# Editing an antibody Fv against a TRASH domain-containing protein

The target was a TRASH domain-containing protein from Desulfuromonadales.

Target sequence: MRFLQFLLLFWVFYALVKLLRGSTKRRSPKPEPEKTEAGEEMIQDPQCGTYVPRSLAVELVTDGRTYHFCSEKCRDAFRDSH

Starting Fv, numbered sequentially along each chain: VH: QVQLQHSGGGLEQPGGSLRISCAASGFTVSKSNMSWVRQAPGKGLQWVSTILANGGNTHYADSVRGRFTVSRDTSKNMVYLQMNSLRVEDTALYYCVKISLHLDFWGQGTLVTVSS VL: DIQMTQSPATLSVSPGETVTLSCRASQSVQDFLAWYRHKAGQAPMILVSGATTRASGAPARFSGSGYGTEFTLTITSLQSEDFAVYYCLQHLGGRSTFGQGTKVEVK

Structure prediction before any mutation:
């Protein structure tokens, strides 16, 4: 019984240490568009700032320019404010 | 036809509070991205905060986060900047701005002075 | 936050000259880039929106170009009212950044 308790406490401590050593939450110094594993371009939604794959983006074409959004809500908000 | 009219500037002491406001005409504030921009004496333009169209999400420059609050009153078509815990470096001419890809509009600015 | 770097810091020129001002972003801002002329005692005047679109009230001598991280403002045949400070502004998403400004002064 004590051996199993020791192993459990060790695993809890190890898990806690790994969690505390996890990546620091910092403002990203230079967030660039990232590619998916298939190499697809990631595009930033200009309303909310979220990056989305081009194939999944909601599009808006206005004044000869194309913009990409993570959702229809973002597209509609963009259209209203622009 | 579009106008942005400022009010509420003045002199305050460090640690004090002040609310400045901007009355809009010729467009709907709640359907616009509305920003506050300031210029300290002898300095360049600095973005302070934005309240976004529709949902009204807010963003702040790091130098004012936690001290300033941007808000709007859709029934009066007004934008506000509540400035708390004022510092000497907050001394500036403050502009209310409608920013978009097509057009922007600037108010005339209101002066906020923070000094002992 | 996205850093906006303007160059040159100061430009000394004569009326009638053609000048080009530069603005560089630390990451892509797409075409969410505006150019302003700012004279002391007045509100800034927008010259270019969407990186390349001349604002409806801006004189025809102003033109913008660029996309992503590199942008330019060109002023042909400088007039007396063009001796001022020029700012670029990125406004991609809800957070905006001004460049530090380029002062255009008479030689």
């Amino acid at each position: 019984m004590r051996f199993l308790q020791f192993l459990l406490l060790f695993w809890v401590f190890y898990a806690l240490v790994k969690l505390l050593r996890g990546s620091t939450k910092r403002r990203s110094p230079k967030p660039e568009p990232e590619k998916t594993e298939a190499g697809e371009e990631m595009i930033q939604d200009p309303q909310c700032g979220t990056y989305v794959p081009r194939s999944l983006a909601v599009e808006l074409v206005t004044d000869g320019r194309t913009y990409h959004f993570c959702s229809e809500k973002c597209r509609d908000a963009f259209r209203d404010s622009h | 036809q579009v106008q942005l009219q400022h009010s509420g500037g003045g002199l305050e002491q460090p640690g004090g509070s002040l609310r400045i406001s901007c009355a809009a005409s010729g467009f709907t504030v709640s359907k616009s991205n509305m920003s506050w921009v300031r210029q300290a004496p002898g300095k360049g333009l600095q973005w302070v905060s934005t309240i976004l169209a529709n949902g009204g999400n807010t963003h702040y420059a790091d130098s004012v986060r936690g001290r300033f609050t941007v808000s709007r009153d859709t029934s009066k078509n007004m934008v506000y900047l509540q400035m708390n815990s004022l510092r000497v470096e907050d001394t500036a001419l403050y502009y209310c701005v409608k920013i978009s890809l097509h057009l922007d509009f600037w108010g005339q600015g209101t002066l906020v002075t923070v000094s002992s | 936050d996205i850093q906006m770097t303007q160059s040159p810091a100061t430009l000394s020129v004569s009326p009638g000259e053609t000048v080009t001002l530069s603005c560089r972003a630390s990451q892509s801002v797409q075409d969410f880039l505006a150019w302003y002329r700012h004279k002391a005692g007045q509100a800034p005047m927008i010259l270019v929106s969407g990186a390349t679109t001349r604002a409806s009230g801006a004189p025809a001598r102003f033109s913008g170009s660029g996309y992503g991280t590199e942008f330019t403002l060109t002023i042909t045949s400088l007039q007396s009212e063009d001796f001022a400070v020029y700012y670029c502004l990125q406004h991609l998403g809800g957070r905006s950044t001004f460049g530090q400004g380029t002062k255009v002064e008479v030689k």

Every structure and every effect on binding described here came from computation, not from an experiment.

## Trial 1: heavy L101->Q and light G50->Y

Versus the starting sequence, this variant was predicted to be a far weaker binder. Heavy L101, in CDR-H3, had nestled against target Y67, F78 and H82, while the backbone of light G50, in CDR-L2, had hydrogen-bonded to target R65. The variant could not be placed reliably on the target. Putting a polar amide against those rings may have hurt, as may crowding R65 with a tyrosine. Both edits were dropped.

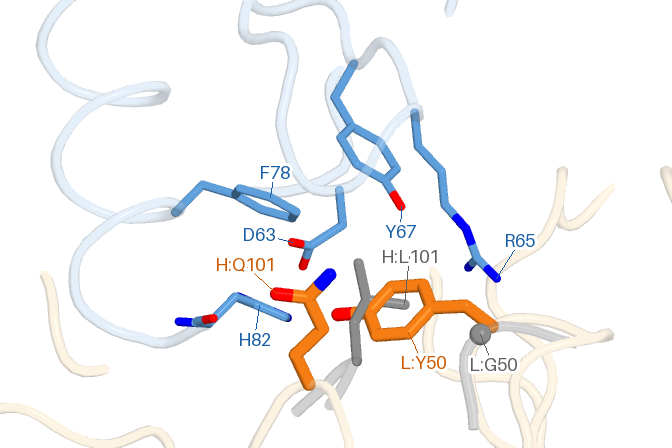
Heavy L101->Q and light G50->Y laid onto the earlier pose near target R65, Y67, F78 and H82, with old side chains gray, new ones orange and target residues blue. The close-ups each come from a single predicted structure, whose polar contacts are dashed; the text follows the consensus of the predictions, so the two can differ.

## Trial 2: light L92->I

Following light L92->I, predicted binding was greatly enhanced, and the variant became the parent sequence. This CDR-L3 residue rested against target Q44 and P46 both before and after, so its partners alone did not explain the gain. Isoleucine branches closer to the backbone than leucine and may have fitted the same surface more snugly.

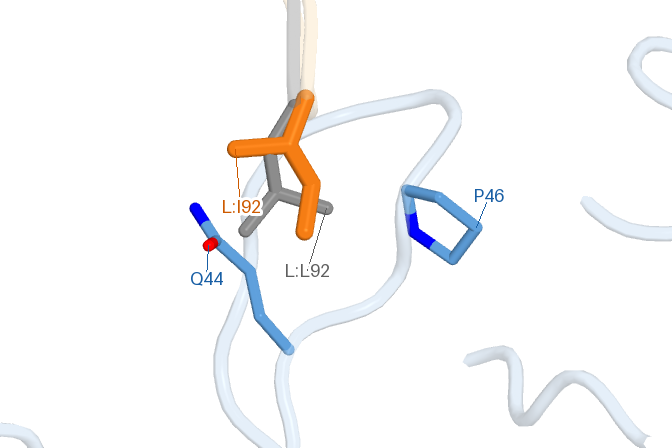
Light L92->I beside target Q44 and P46, with the old binder laid onto the new pose.

## Trial 3: heavy S100->N and light G50->D

Swapping in this pair was expected to leave the Fv a much weaker binder, so the parent sequence stayed. Heavy S100 had touched target H82, and light G50 had bonded to target R65 through its backbone. No dependable binding geometry emerged for the variant. Aspartate near arginine might look attractive, but opposite charges need suitable geometry to pair, and either edit could have been responsible.

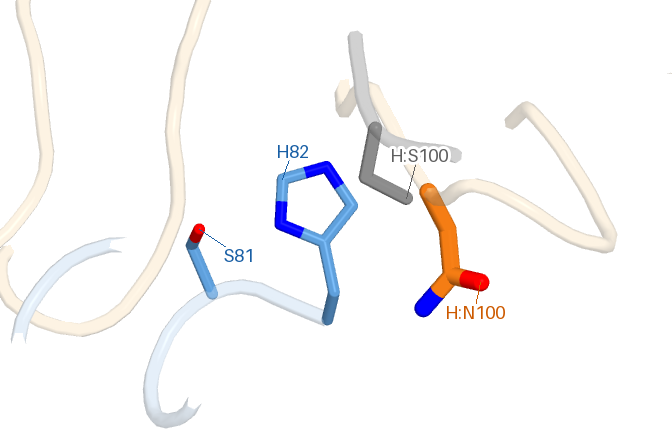
Heavy S100->N with target S81 and H82.

## Trial 4: heavy S100->G and heavy H102->K

These CDR-H3 edits made computed binding about the same, and the parent sequence was retained. Both old residues had leaned on target H82. Glycine only grazed target S81 and H82, while lysine formed a salt bridge with target D63. The new charge pair may have roughly offset the lost packing.

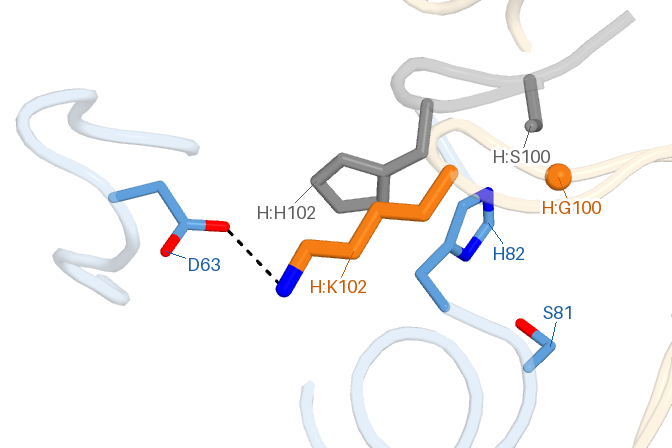
Heavy H102->K and S100->G with target D63, S81 and H82.

## Trial 5: heavy S30->R, N54->W, S100->G and H102->K

If these edits were made together, the prediction ran, binding would improve. All four entered the parent sequence.

Heavy G100 and K102 behaved as in trial 4, where they had brought no net gain, which pointed toward the other edits. In CDR-H2, heavy N54 had hydrogen-bonded to target Q47 and touched target A77. Tryptophan kept the A77 contact and bonded to target D80 instead, its broad ring and NH group plausibly suiting this helix. Heavy position 30 had no lasting contact in either form. Tryptophan was thus the likelier contributor, though it was never tested alone.

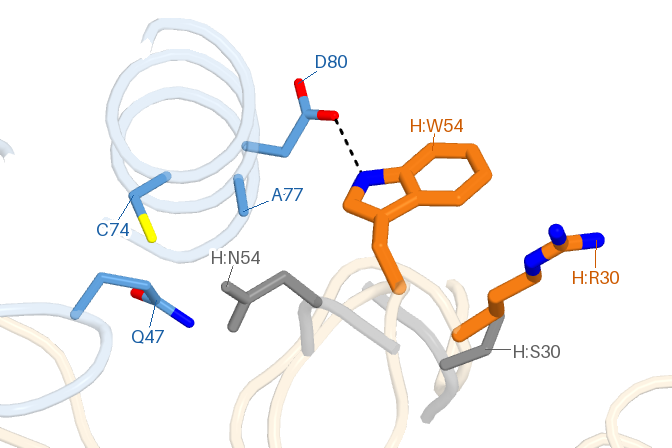
Heavy N54->W and S30->R with target Q47, C74, A77 and D80.

## Trial 6: heavy K98->R and light A51->G

Our model suggested that this pair enhanced recognition of the target, and both edits were carried forward. Heavy K98 had only brushed target S81, and neither light A51 nor the new residues held a steady contact.

The changes appeared elsewhere. Heavy K31 settled against target D80 and heavy L103 against target S81 and H82, while heavy L101 left target Y67 and F78. An indirect adjustment of the loops seemed plausible, but it could not be assigned to either edit.

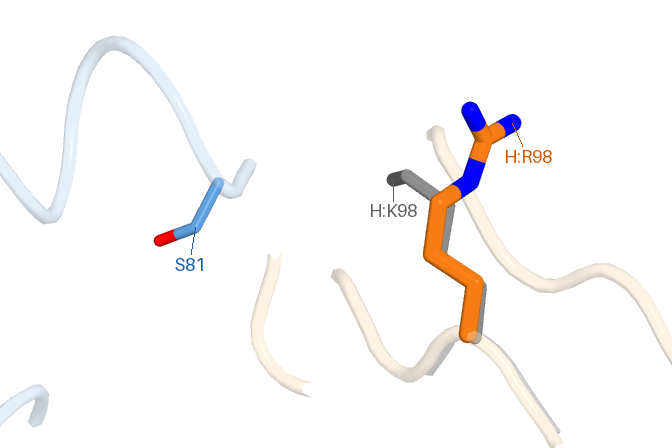
Heavy K98->R with target S81.

## Trial 7: heavy G100->Q

Versus the parent sequence, heavy G100->Q was predicted to bind far more weakly and was discarded. Glycine had hardly met target S81 and H82, whereas glutamine hydrogen-bonded to the S81 backbone. Heavy L101 also regained target Y67. However, heavy N33 lost its bond to S81, heavy W54 lost its bond to target D80, and heavy K31 came away from D80. The longer side chain probably made its own bond at its neighbors' expense.

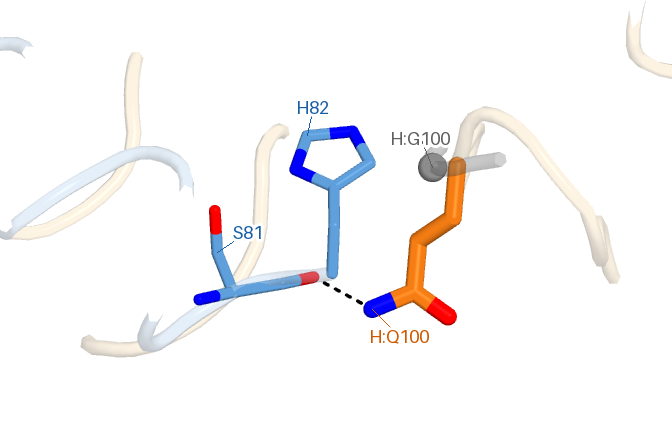
Heavy G100->Q with target S81 and H82.

## Trial 8: heavy S32->L and heavy N33->Q

Following these CDR-H1 edits, modelled binding was sharply reduced, and neither was kept. Leucine pressed against target S81, which serine had only skimmed, but glutamine failed to reproduce the hydrogen bonds from heavy N33 to target Q47 and S81. The Fv shifted, losing the heavy K31 contact and heavy W54 bond with target D80, along with heavy L103's contact with S81. Asparagine's shorter reach may have mattered, although leucine could also have displaced the loop.

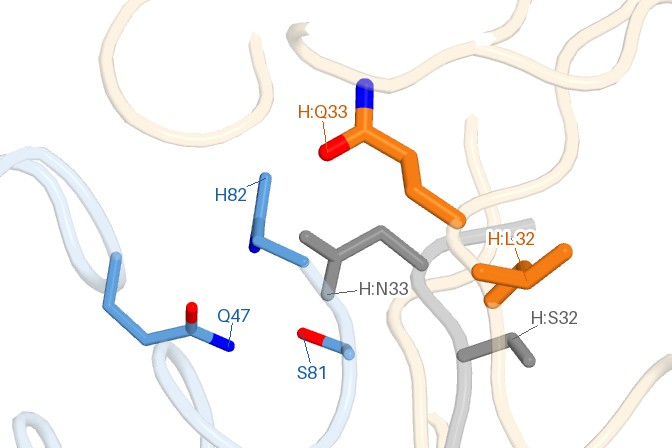
Heavy N33->Q and S32->L with target Q47, S81 and H82.

## Trial 9: heavy K31->T, W54->T and L101->H, with light G93->L

Swapping in this set left a much weaker predicted binder, and the parent sequence stood. The threonines largely gave up target D80, and heavy H101 lost leucine's hold on target H82. Light L93 lay against target P46 and G49 but lacked glycine's backbone-to-backbone hydrogen bond with P46. The Fv moved, breaking heavy N33's hydrogen bonds and the salt bridge from heavy K102 to target D63. With so much disturbed, no single edit could be blamed.

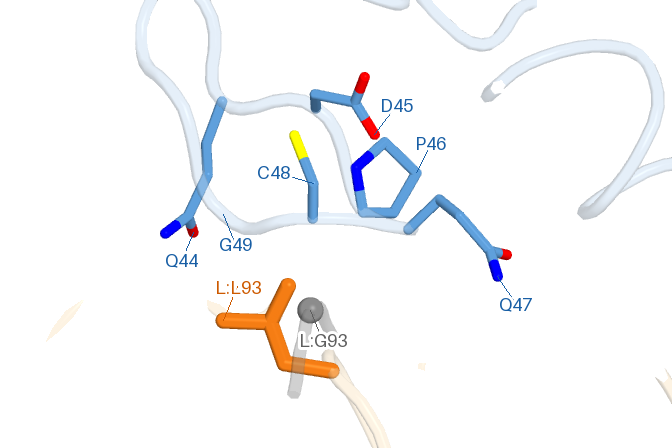
Light G93->L with the target stretch from Q44 to G49.

## Trial 10: light G93->E

Light G93->E made predicted binding far weaker and was rejected. Glycine had bonded directly to the backbone of target P46, and the variant gave no trustworthy complex to compare. Glutamate may have placed a charge unfavorably near target D45, or restricted a backbone shape that glycine adopts easily.

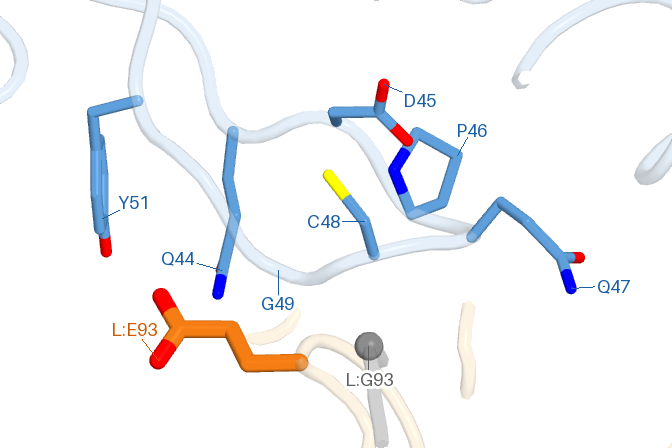
Light G93->E laid onto the earlier pose beside target Q44 through G49 and Y51.

## Trial 11: heavy S32->R and L103->G, with light G50->S and G94->S

If these edits were made, binding was expected to be severely compromised, so none advanced. Heavy R32 bonded to the backbone of target S81, but heavy G103 lost leucine's packing against S81 and H82. Light S50 preserved the backbone bond to target R65, and light S94 lost only a faint touch on target Q47 and C48.

Heavy L101 recovered target Y67 and F78, yet heavy N33's bonds and heavy K31's contact disappeared. As in trial 7, a new bond to S81 apparently could not make up for the surrounding losses.

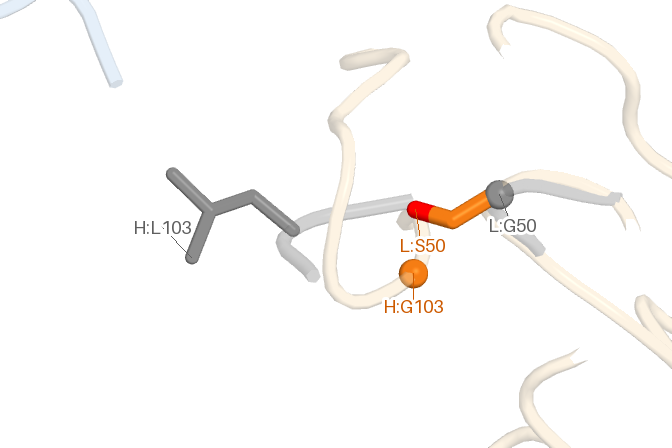
Heavy L103->G and light G50->S, with the old binder laid onto the new pose and no target residue near enough to draw.

## Trial 12: heavy W54->N and L101->W, with light G50->Q and G93->M

Our model suggested that this combination hindered recognition, and it was set aside. Heavy N54 kept target A77 but let go of D80, while heavy W101 still met target H82. Light Q50 added packing against target R65 and a bond to Y67, and light M93 spread over target Q44, P46, C48 and G49. Both kept their backbone bonds, so larger residues could fit at these glycine sites.

Heavy A53 also gained target S81, and light T53 bonded to R65. Losing the D80 contacts, including heavy K31's, and heavy N33's hydrogen bonds may have outweighed all these additions.

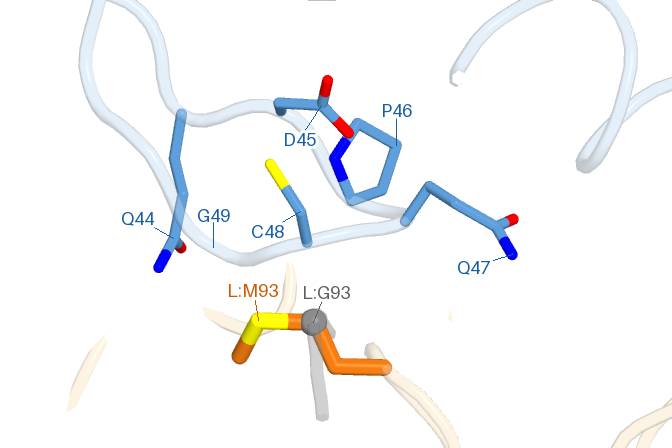
Light G93->M with target residues Q44 through G49.

## Trial 13: light S28->N and light G93->L

Versus the parent sequence, this variant was computed to be a far weaker binder and was dropped. Light S28, in CDR-L1, had made only glancing contact with target Q44, while light G93 had supplied the backbone bond to target P46. The variant's placement was too uncertain to interpret. Trials 9 and 10 cast suspicion on position 93, without clearing the other edit.

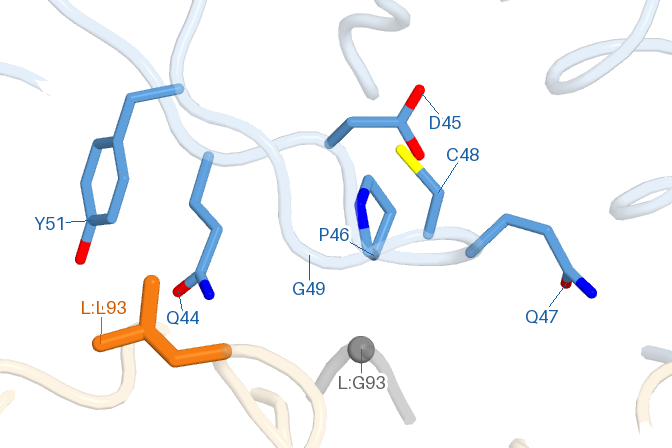
Light G93->L laid onto the earlier pose near target Q44 through G49 and Y51.

## Trial 14: light F32->M

Following light F32->M, predicted binding was essentially unaltered, and the parent sequence kept phenylalanine. Methionine covered the same target residues, P46, Y67 and F78, although heavy K31 slipped off target D80. A sizable, flexible hydrophobic side chain apparently served this patch about as well as an aromatic ring.

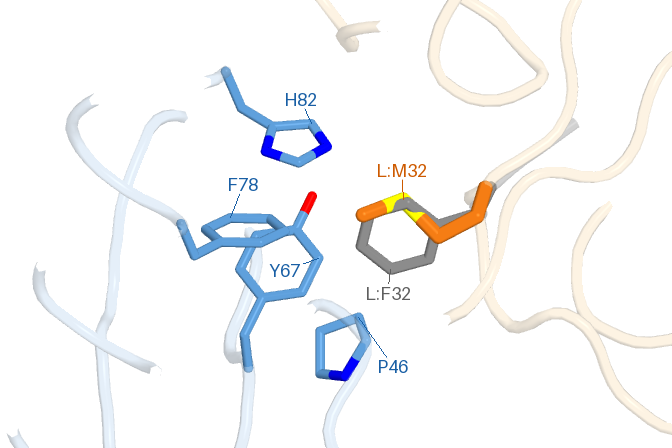
Light F32->M with target P46, Y67, F78 and H82.

## Trial 15: heavy G100->D and light S28->N

Swapping in these residues was predicted to leave a much weaker binder, and neither was adopted. Heavy G100 had sat at the edge of target S81 and H82, and light S28 at the edge of target Q44. No convincing docked arrangement was found. Aspartate joined asparagine and glutamine in suggesting little tolerance at heavy position 100, although light S28->N had also appeared in another large loss.

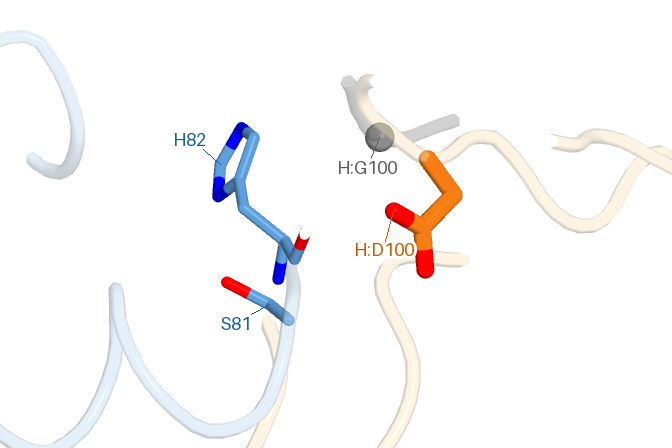
Heavy G100->D laid onto the earlier pose beside target S81 and H82.

## Trial 16: heavy L52->Q and light I92->L

This pair made modelled binding weaker, leaving the parent sequence in place. Heavy L52 had scarcely reached target Q47 and C48, whereas glutamine bonded to the Q47 backbone. Light L92 met target Q44 and P46 as isoleucine had, and heavy K31 lost target D80. Undoing trial 2 was a likely cause, though the glutamine's own effect remained unknown.

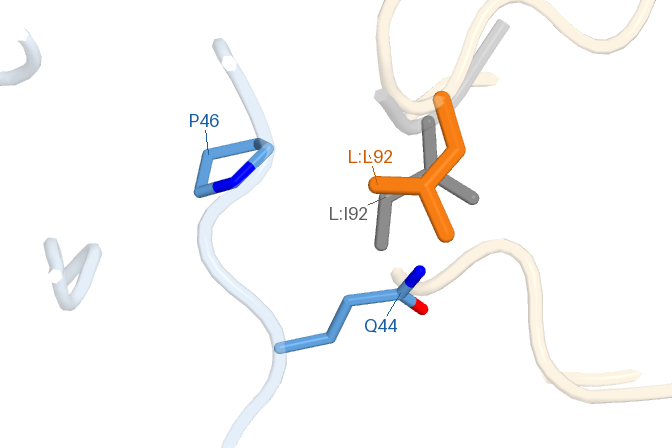
Light I92->L with target Q44 and P46.

## Trial 17: heavy N33->L and light S28->G

If these edits were made, binding was predicted to suffer badly, so both were discarded. The model could not settle on a reliable complex. Leucine resembles asparagine in size, but its side chain cannot make the hydrogen bonds that heavy N33 had offered target Q47 and S81. That seemed the likelier problem, although glycine at light 28, which had only skirted target Q44, might have loosened CDR-L1.

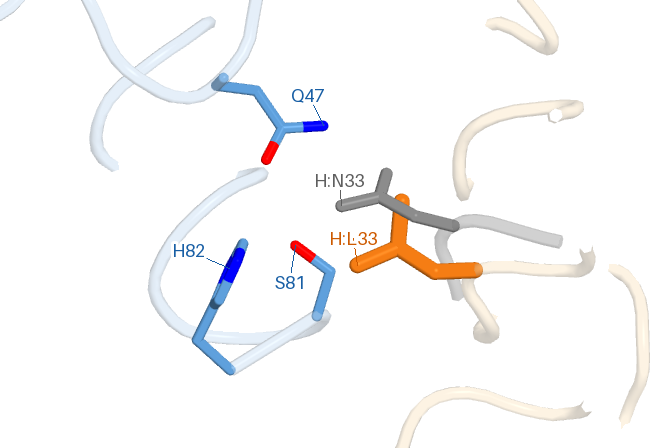
Heavy N33->L laid onto the earlier pose near target Q47, S81 and H82.

## Trial 18: light Q27->F and light F32->T

Our model suggested that this pair greatly hindered recognition, and it was not kept. Light Q27 had hydrogen-bonded to target Y51, and light F32 had covered target P46, Y67 and F78. The new contacts could not be established with confidence. Phenylalanine lacks glutamine's bonding groups, and threonine was probably too short and polar for the patch, so either edit could have hurt.

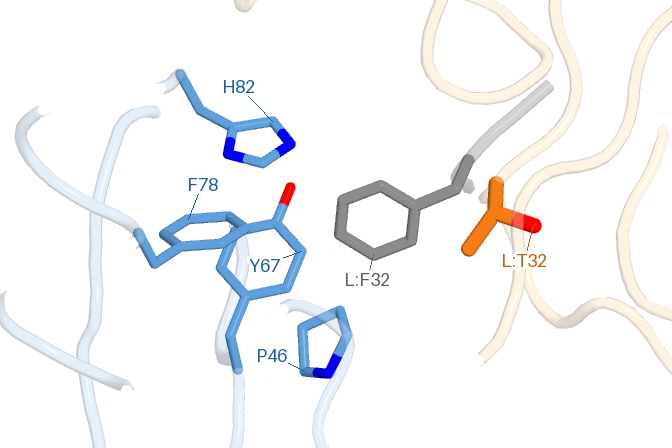
Light F32->T laid onto the earlier pose beside target P46, Y67, F78 and H82.

## The final design

The best design came from trial 6 and was predicted to bind far better than the start. It carried heavy S30->R, N54->W, K98->R, S100->G and H102->K, with light A51->G and L92->I.

Final sequence: VH: QVQLQHSGGGLEQPGGSLRISCAASGFTVRKSNMSWVRQAPGKGLQWVSTILAWGGNTHYADSVRGRFTVSRDTSKNMVYLQMNSLRVEDTALYYCVRIGLKLDFWGQGTLVTVSS VL: DIQMTQSPATLSVSPGETVTLSCRASQSVQDFLAWYRHKAGQAPMILVSGGTTRASGAPARFSGSGYGTEFTLTITSLQSEDFAVYYCLQHIGGRSTFGQGTKVEVK

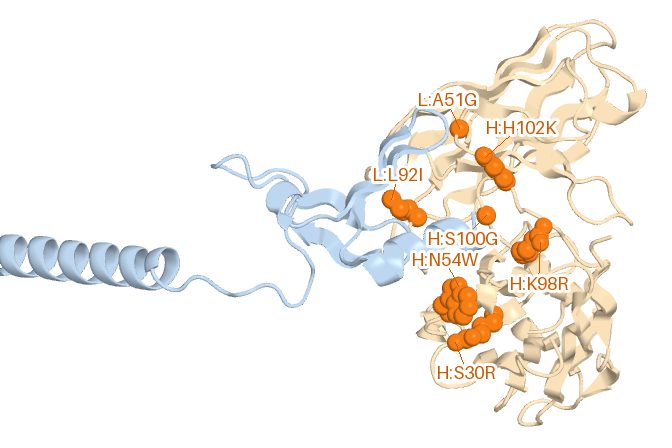
The whole final complex, with the target pale blue, the binder pale orange and side chains that differ from the start as orange spheres.

## What this target wants from a binder

On the light chain, the predictions favored well-shaped hydrophobic side chains around target P46. Isoleucine at 92 was the clearest single improvement, and either phenylalanine or methionine at 32 covered target P46, Y67 and F78. Glycine was the safest choice at 93, where it bonded to the P46 backbone, and at 50, though that site was never edited alone. Polar contacts surrounded this patch: light D31 with target R65 and Y67, light T52 with R65, light Q30 with target Q44 and light Q27 with target Y51.

On the heavy chain, the predictions favored designs with asparagine at 33 bridging target Q47 and S81, tryptophan at 54 against target A77 and D80, and leucines at 101 and 103 beside target H82. Heavy K31 lay against D80, and heavy K102 paired with target D63, though neither showed a benefit in isolation. Position 100 did best when small, as glycine or serine.

The predictions argued against glutamine at heavy 100 and glutamate at light 93 and, less directly, against replacing heavy N33 or putting a short polar residue at light 32. They also disfavored extra contacts gained at the cost of the existing network around target Q47, D80 and S81.